# Tuning a nanobody against a bacterial GIY-YIG protein

The target is a bacterial GIY-YIG domain-containing protein, possibly just one domain of it.

Target sequence: MHYVYILKSEKDNRLYIGYSSDLKNRIKDHNEGLVGATKHRRPLELIYYEAYNDKKLAREREIQLKKFGSSYQGLIKRLKLK

Starting nanobody: QVQLVESGGGSVQAGGSLRLSCAASGSTSSILIMGWFRQAPGKEREGVAALFPVVDIAYYANSVKGRFTVSLDNAKNTVYLQMNSLKPEDTALYYCAANVGGLVRPLGAEDYDYWGQGTQVTVSA

Modelled complex:
């Protein structure tokens, strides 16, 4: 399985969007300071994920969400976030 | 729709153990996260533990870390809360909750859509 996930930083209250085939170990890596993009934003809390059978679909979904465009805004609206 | 039924509550002495169960039925394949919450008389409902069952990622309140464990029996669609080293302060009505599609803070009660009726846990000194 291939996961696209959203973390929330308790330090800055901003989101982080990522991809992993092993979400449990990836979250551990984030909170152990092993991911450069988030090491200064710890602790990070998992608040959402999507699962895909196809890595290409998961990577494309991640790319679209990271643009913070219509795909991201549609997700936030569908999940009742303003 | 998802229905949740808690069981396993009861009375124990301090230092004792209980195992709560939350049986889920209905559209259970859509459940993203399940949580355990508790409310003592005159207090606000608080998050205790939560599990993202598909990816096996758990969160715990600081007051219960090392004493409580959340787990899944996938075959029974049942989430457990194993409560060890119980204290009088753990006395509360315990609720199971689930969310099927929202952004959810694991221990944030307001982010959960489906709730059980609760099961009472009483810990005497």
């Amino acid at each position: 399985m291939h996961y696209v996930y959203i973390l929330k930083s308790e330090k800055d209250n901003r989101l982080y969007i990522g991809y992993s085939s092993d979400l449990k170990n990836r979250i551990k890596d984030h909170n152990e300071g092993l991911v450069g993009a988030t090491k200064h934003r710890r602790p990070l809390e998992l608040i959402y994920y999507e699962a895909y059978n196809d890595k290409k679909l998961a990577r494309e979904r991640e790319i679209q969400l990271k643009k913070f465009g219509s795909s991201y805004q549609g997700l936030i609206k569908r999940l009742k976030l303003k | 729709q998802v229905q949740l039924v808690e069981s396993g509550g009861g009375s124990v002495q301090a230092g004792g153990s209980l195992r709560l169960s939350c049986a889920a039925s209905g559209s259970t394949s859509s459940i993203l996260i399940m949580g355990w919450f508790r409310q003592a008389p005159g207090k606000e409902r608080e998050g205790v533990a939560a599990l993202f069952p598909v990816v096996d990622i758990a969160y715990y309140a600081n007051s219960v870390k090392g004493r409580f464990t959340v787990s899944l029996d996938n075959a029974k669609n049942t989430v457990y809360l194993q409560m060890n080293s119980l204290k009088p302060e753990d006395t509360a009505l315990y609720y199971c909750a689930a969310n099927v599609g929202g952004l959810v803070r694991p221990l944030g009660a307001e982010d959960y859509d489906y709730w059980g009726q609760g099961t009472q846990v009483t810990v005497s000194a």

The site centres on the target's strand from L44 to Y49, together with Y3, K8, E10 and helix residues including L23, K24 and L79. Numbering is sequential along each chain and follows no antibody scheme.

Each round mutates the template, meaning the best nanobody so far. All structures, gains and losses here are computed, not measured.

## 1. What happens with V to F at position 55, D to R at 56, Y to R at 59 and R to S at 105?

Predicted binding is much weaker, and no reliable pose emerges. In the template, D56 forms a salt bridge with target K24, while Y59 hydrogen-bonds to the backbone of target L46. Arginines could disrupt both, though no single mutation can be blamed.

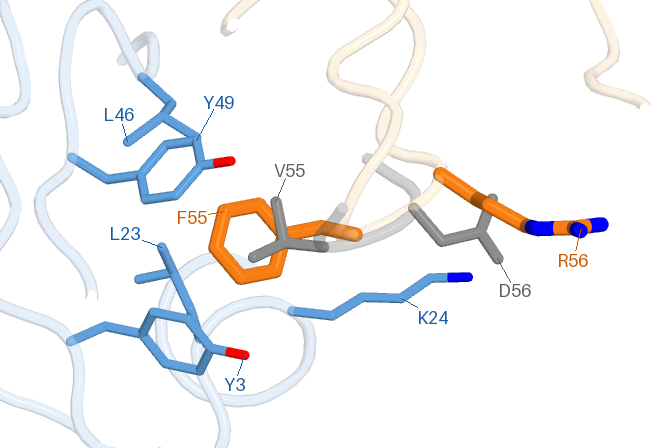
V to F at 55 and D to R at 56 (old side chains gray, new orange), with target Y3, L23, K24 and Y49 in blue. Only one of the repeated predictions is pictured each time, with dashes for its possible hydrogen bonds; the text goes by what most predictions agree on, which may be fewer bonds.

## 2. How does F to V at position 52 fare?

The calculation strongly disfavors it. The nanobody's F52, in CDR2, rests against target L46 and Y49, whereas the mutant cannot be placed with confidence. Valine is probably too short to cover this hydrophobic patch.

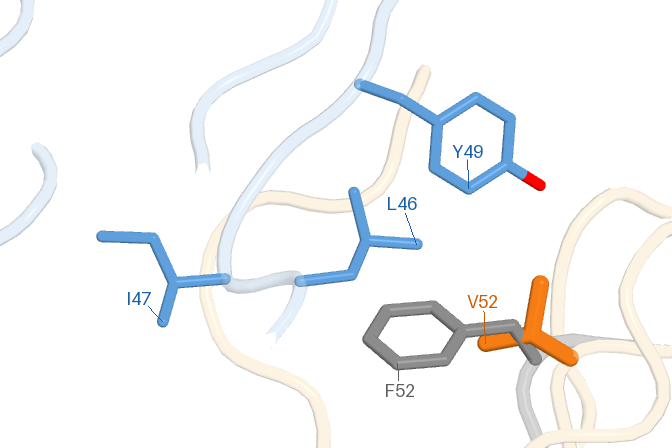
F to V at 52, with target L46, I47 and Y49.

## 3. What about F to M at position 52 with P to E at 106?

Predicted binding is greatly reduced, and the pose is uncertain. Methionine gives up the aromatic ring, while glutamate replaces a CDR3 proline lying against target E45. Poorer packing and charge repulsion are both plausible.

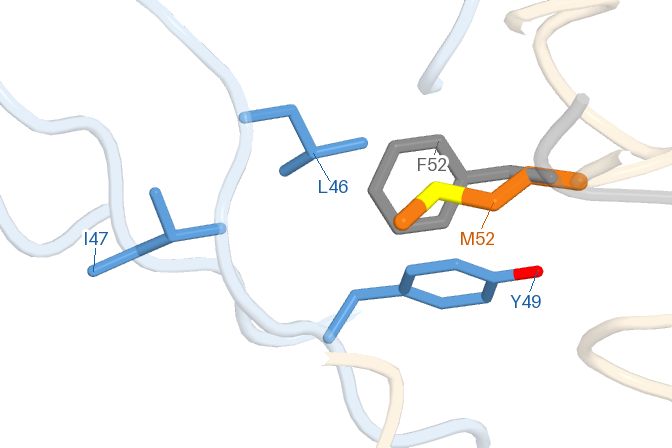
F to M at 52, with target L46, I47 and Y49.

## 4. What does D to E at position 56 do?

It is predicted to diminish binding. D56, in CDR2, holds target K24 through a salt bridge and a backbone hydrogen bond, but glutamate only grazes it. The charge is the same, so length seems to matter.

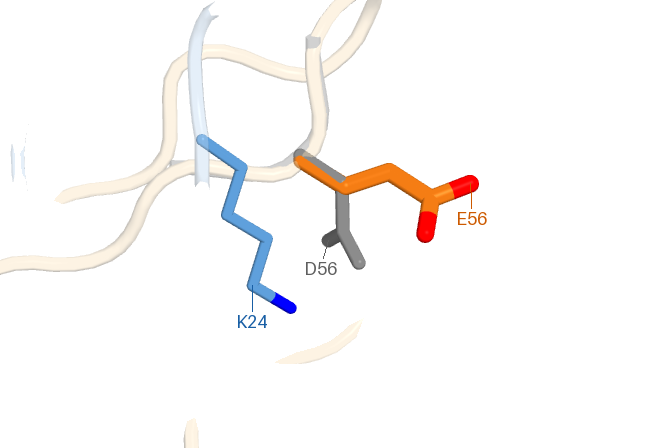
D to E at 56, with target K24.

## 5. What follows from V to W at position 104?

Predicted binding is far weaker. V104, in CDR3, makes a backbone-to-backbone hydrogen bond with target I47. The mutant has no dependable pose, perhaps because bulky tryptophan keeps the backbones apart.

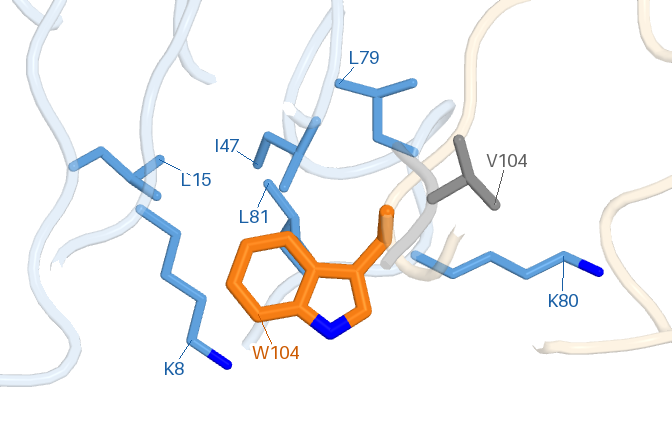
V to W at 104, with target K8, I47 and L79.

## 6. How about F to W at position 52 with V to R at 54?

Predicted binding is improved, and both mutations enter the template. The nanobody's W52 keeps the contacts with target L46 and Y49 and adds I47, although its L32 stops packing against target Y48 and Y49. Position 54 only skims the target before and after, so the larger ring is the likelier cause, but it is not tested alone.

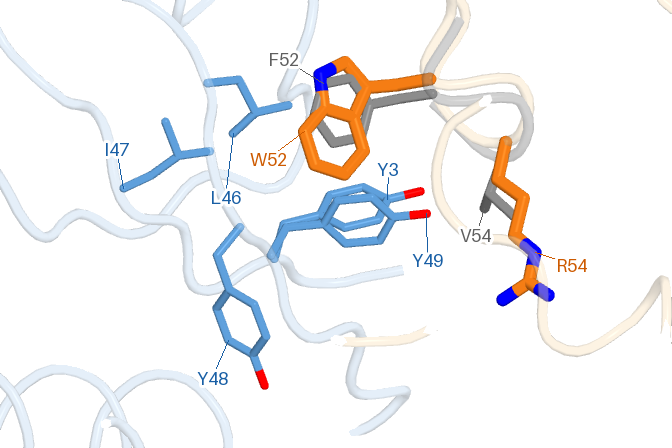
F to W at 52 and V to R at 54, with target L46, I47 and Y49.

## 7. What is the effect of V to L at position 55?

Predicted binding is reduced. Either side chain at this CDR2 position sits against target Y3, L23 and Y49, but with leucine the nanobody's I57 loses its packing against target L23. The extra bulk may nudge the loop.

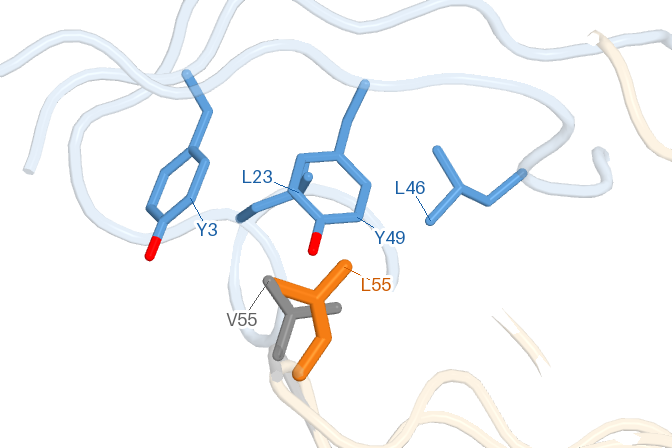
V to L at 55, with target Y3, L23 and Y49.

## 8. What comes of Y to R at position 59, G to Y at 101, L to T at 103 and R to A at 105?

The set is heavily disfavored, with no trustworthy model of the complex. It removes the tyrosine lying against target E45 and L46, and puts polar threonine where leucine meets target I47, Y48 and L79. Either could be costly.

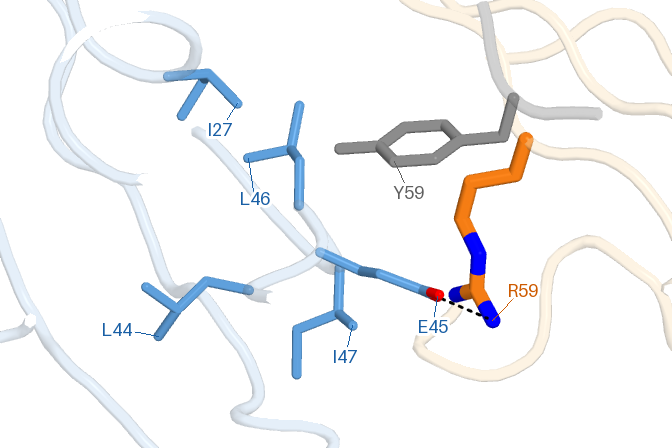
Y to R at 59, with target L44, E45 and L46.

## 9. How does L to I at position 103 fare?

It is predicted to boost binding and is carried forward. This CDR3 side chain still meets target I47 and Y48, but now reaches L75 and I76 in place of L79. Branching closer to the backbone may suit this hydrophobic surface.

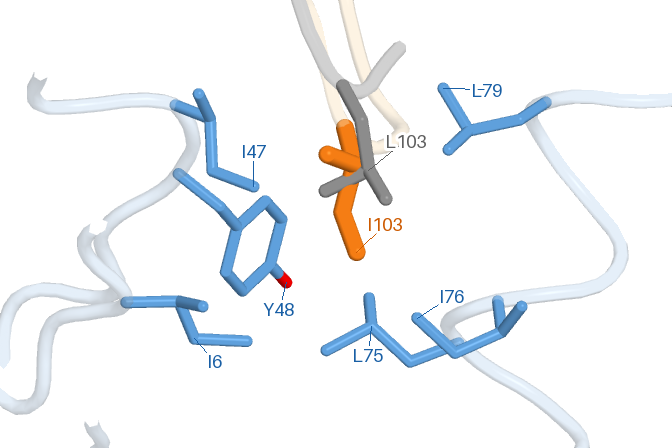
L to I at 103, with target I47, Y48, L75, I76 and L79.

## 10. What does D to S at position 111 do?

Predicted binding is weaker. D111, in CDR3, has no lasting contact with the target, and serine merely brushes target K82. The contacts do not explain this result.

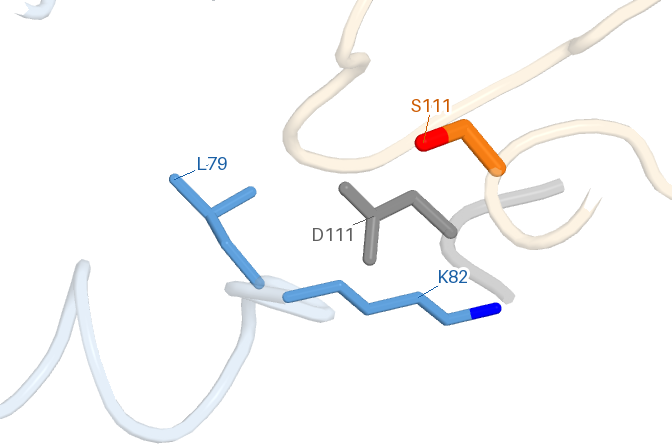
D to S at 111, with target L79 and K82.

## 11. What happens with I to V at position 33, P to V at 53, P to A at 106 and D to S at 111?

The calculation favors the combination, and all four join the template. Where proline leaned on target E45, the nanobody's A106 makes a backbone hydrogen bond to it, plausibly through the NH that proline lacks. Its neighbour R105 gains a salt bridge with target E45 and packs against target K8, while the nanobody's Y59 loses its packing against target L46.

The other three positions make no persistent contact. No mutation is isolated here, and serine at 111 is disfavored by itself in round 10, so it may simply be a passenger.

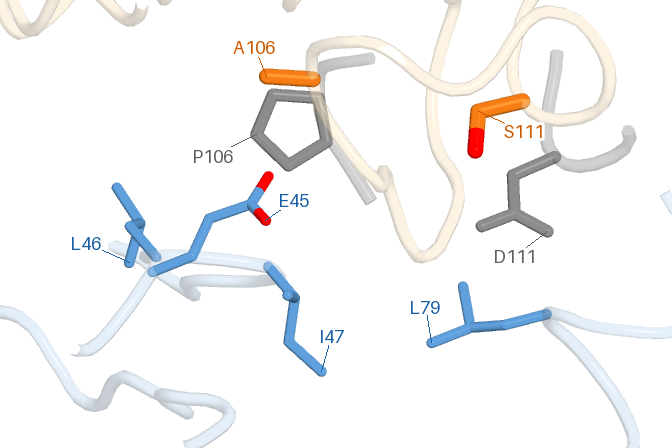
P to A at 106 and D to S at 111, with target E45, L46, I47 and L79.

## 12. What about V to Q at position 55, V to N at 100, G to T at 101 and A to T at 106?

Predicted binding is sharply reduced. The nanobody's Q55 and T106 keep the old contacts and add hydrogen bonds to target Y3 and E45, respectively, while N100 and T101 make no steady contact. This leaves the loss unexplained, though burying polar glutamine may cost more than its bond repays.

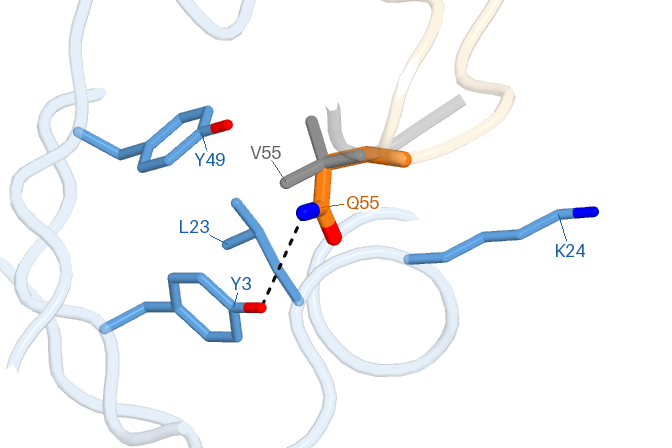
V to Q at 55, with target Y3, L23 and Y49.

## 13. What follows from R to I at position 54, I to R at 57, Y to L at 59 and V to T at 104?

Predicted binding is much weaker, and the nanobody's placement is unclear. Its I57 normally nestles against target L23 and K24, where arginine could meet charge repulsion. Leucine at 59 also lacks tyrosine's hydrogen-bonding hydroxyl.

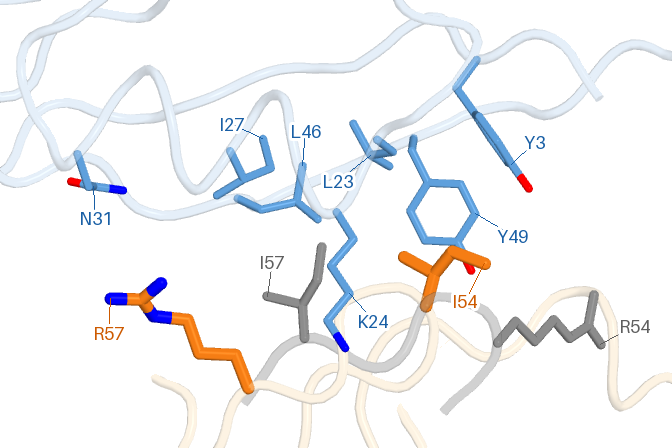
I to R at 57 and R to I at 54, with target L23, K24 and Y49.

## 14. How about D to Q at position 56 with Y to K at 59?

The pair is predicted to diminish binding greatly. Glutamine keeps the backbone hydrogen bond to target K24 but loses the salt bridge. Lysine trades the hydrogen bond to target L46 for salt bridges with target E10 and E45, and the nanobody's R105 stops packing against target K8. The new charge pairs apparently cannot cover the losses.

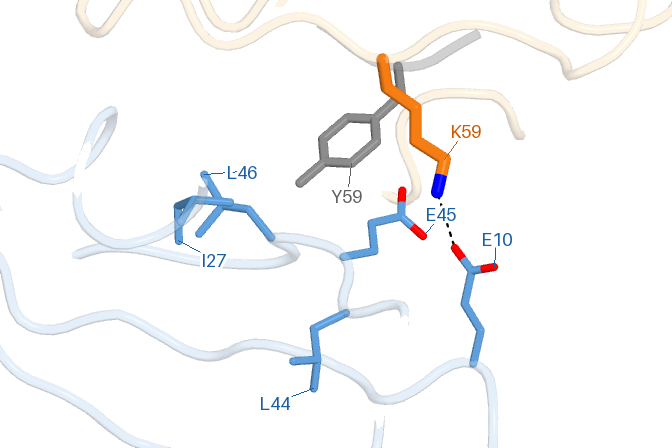
Y to K at 59, with target E10, E45 and L46.

## 15. What do R to N at position 54 and A to E at 106 do?

They are strongly disfavored by the calculation. Position 54 stays peripheral, but glutamate at 106 loses the backbone hydrogen bond and presses against the like-charged target E45. Repulsion may shift CDR3, where I103 loses its packing against target Y48, as does R105 against target K8.

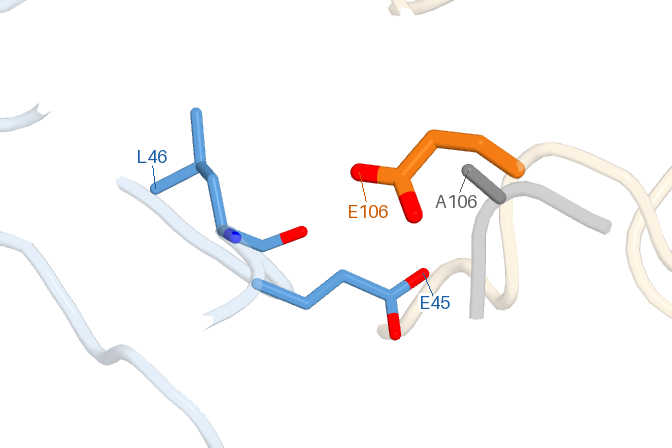
A to E at 106, with target E45 and L46.

## 16. What comes of W to I at position 52, R to W at 54, V to L at 104 and A to N at 106?

Predicted binding is greatly reduced, with no convincing pose. Losing the ring over target L46, I47 and Y49 is one likely cause, echoing round 2. The CDR3 mutations may also disturb backbone hydrogen bonds to target I47 and E45.

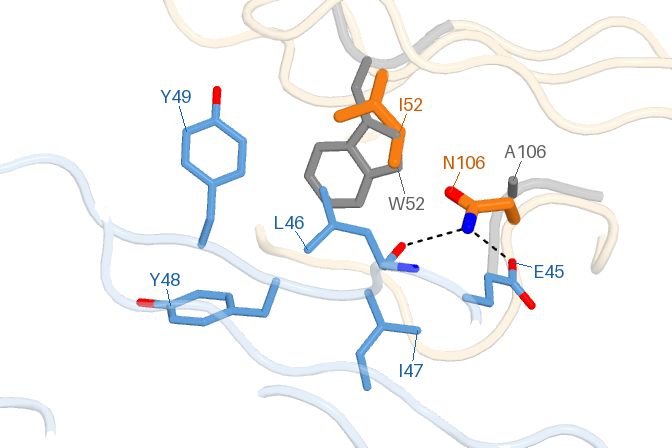
W to I at 52 and A to N at 106, with target E45 through Y49.

## 17. What happens with L to W at position 32, V to I at 55, Y to V at 59 and R to H at 105?

Predicted binding is far weaker. Tryptophan in CDR1 makes fuller contact with target Y49, but isoleucine loses target L23, valine gives up tyrosine's contacts, and histidine forfeits salt bridges with target E10 and E45. These losses probably outweigh the gain.

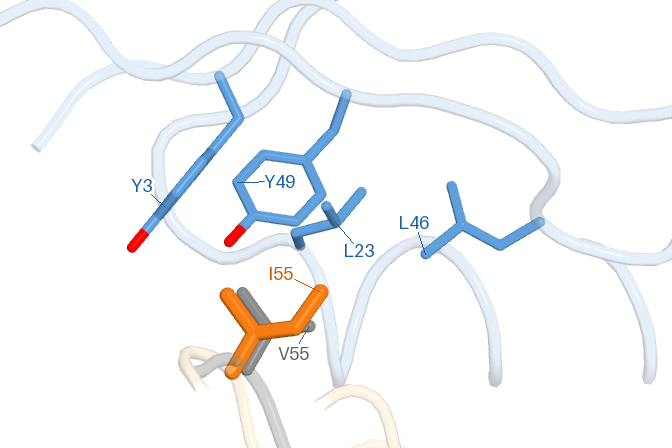
V to I at 55, with target Y3, L23 and Y49.

## What does this target want?

The best design comes from round 11, with predicted binding far stronger than at the start. It carries V33, W52, V53, R54, I103, A106 and S111.

Final nanobody: QVQLVESGGGSVQAGGSLRLSCAASGSTSSILVMGWFRQAPGKEREGVAALWVRVDIAYYANSVKGRFTVSLDNAKNTVYLQMNSLKPEDTALYYCAANVGGIVRALGAESYDYWGQGTQVTVSA

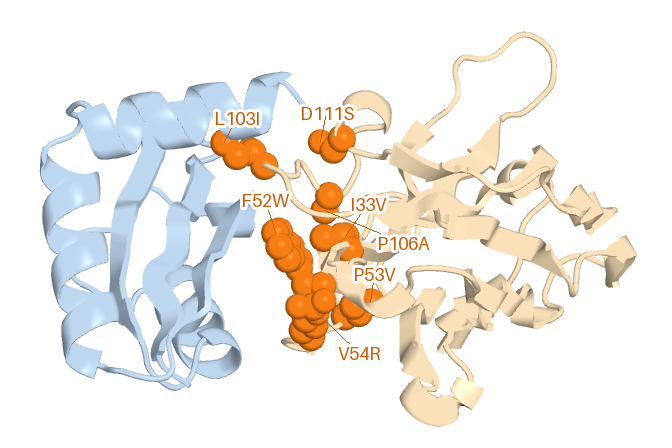
The final complex, with the target pale blue, the nanobody pale orange and mutated side chains as orange spheres.

In CDR2, the predictions favor an aromatic ring at 52 over target L46, I47 and Y49, compact valine at 55, and aspartate at 56 for target K24. Isoleucine at 57 and tyrosine at 59 also look worth keeping, though they are only replaced alongside other mutations.

In CDR3, they favor isoleucine at 103 against target I47, Y48 and, in the final model, L79. Valine at 104 and alanine at 106 bond through their backbones to target I47 and E45, while arginine at 105 pairs with target E10 and E45 despite the nearby target K8.

The predictions argue against losing the ring at 52, lengthening 55 or 56, placing tryptophan at 104 and, less certainly, putting a negative charge at 106.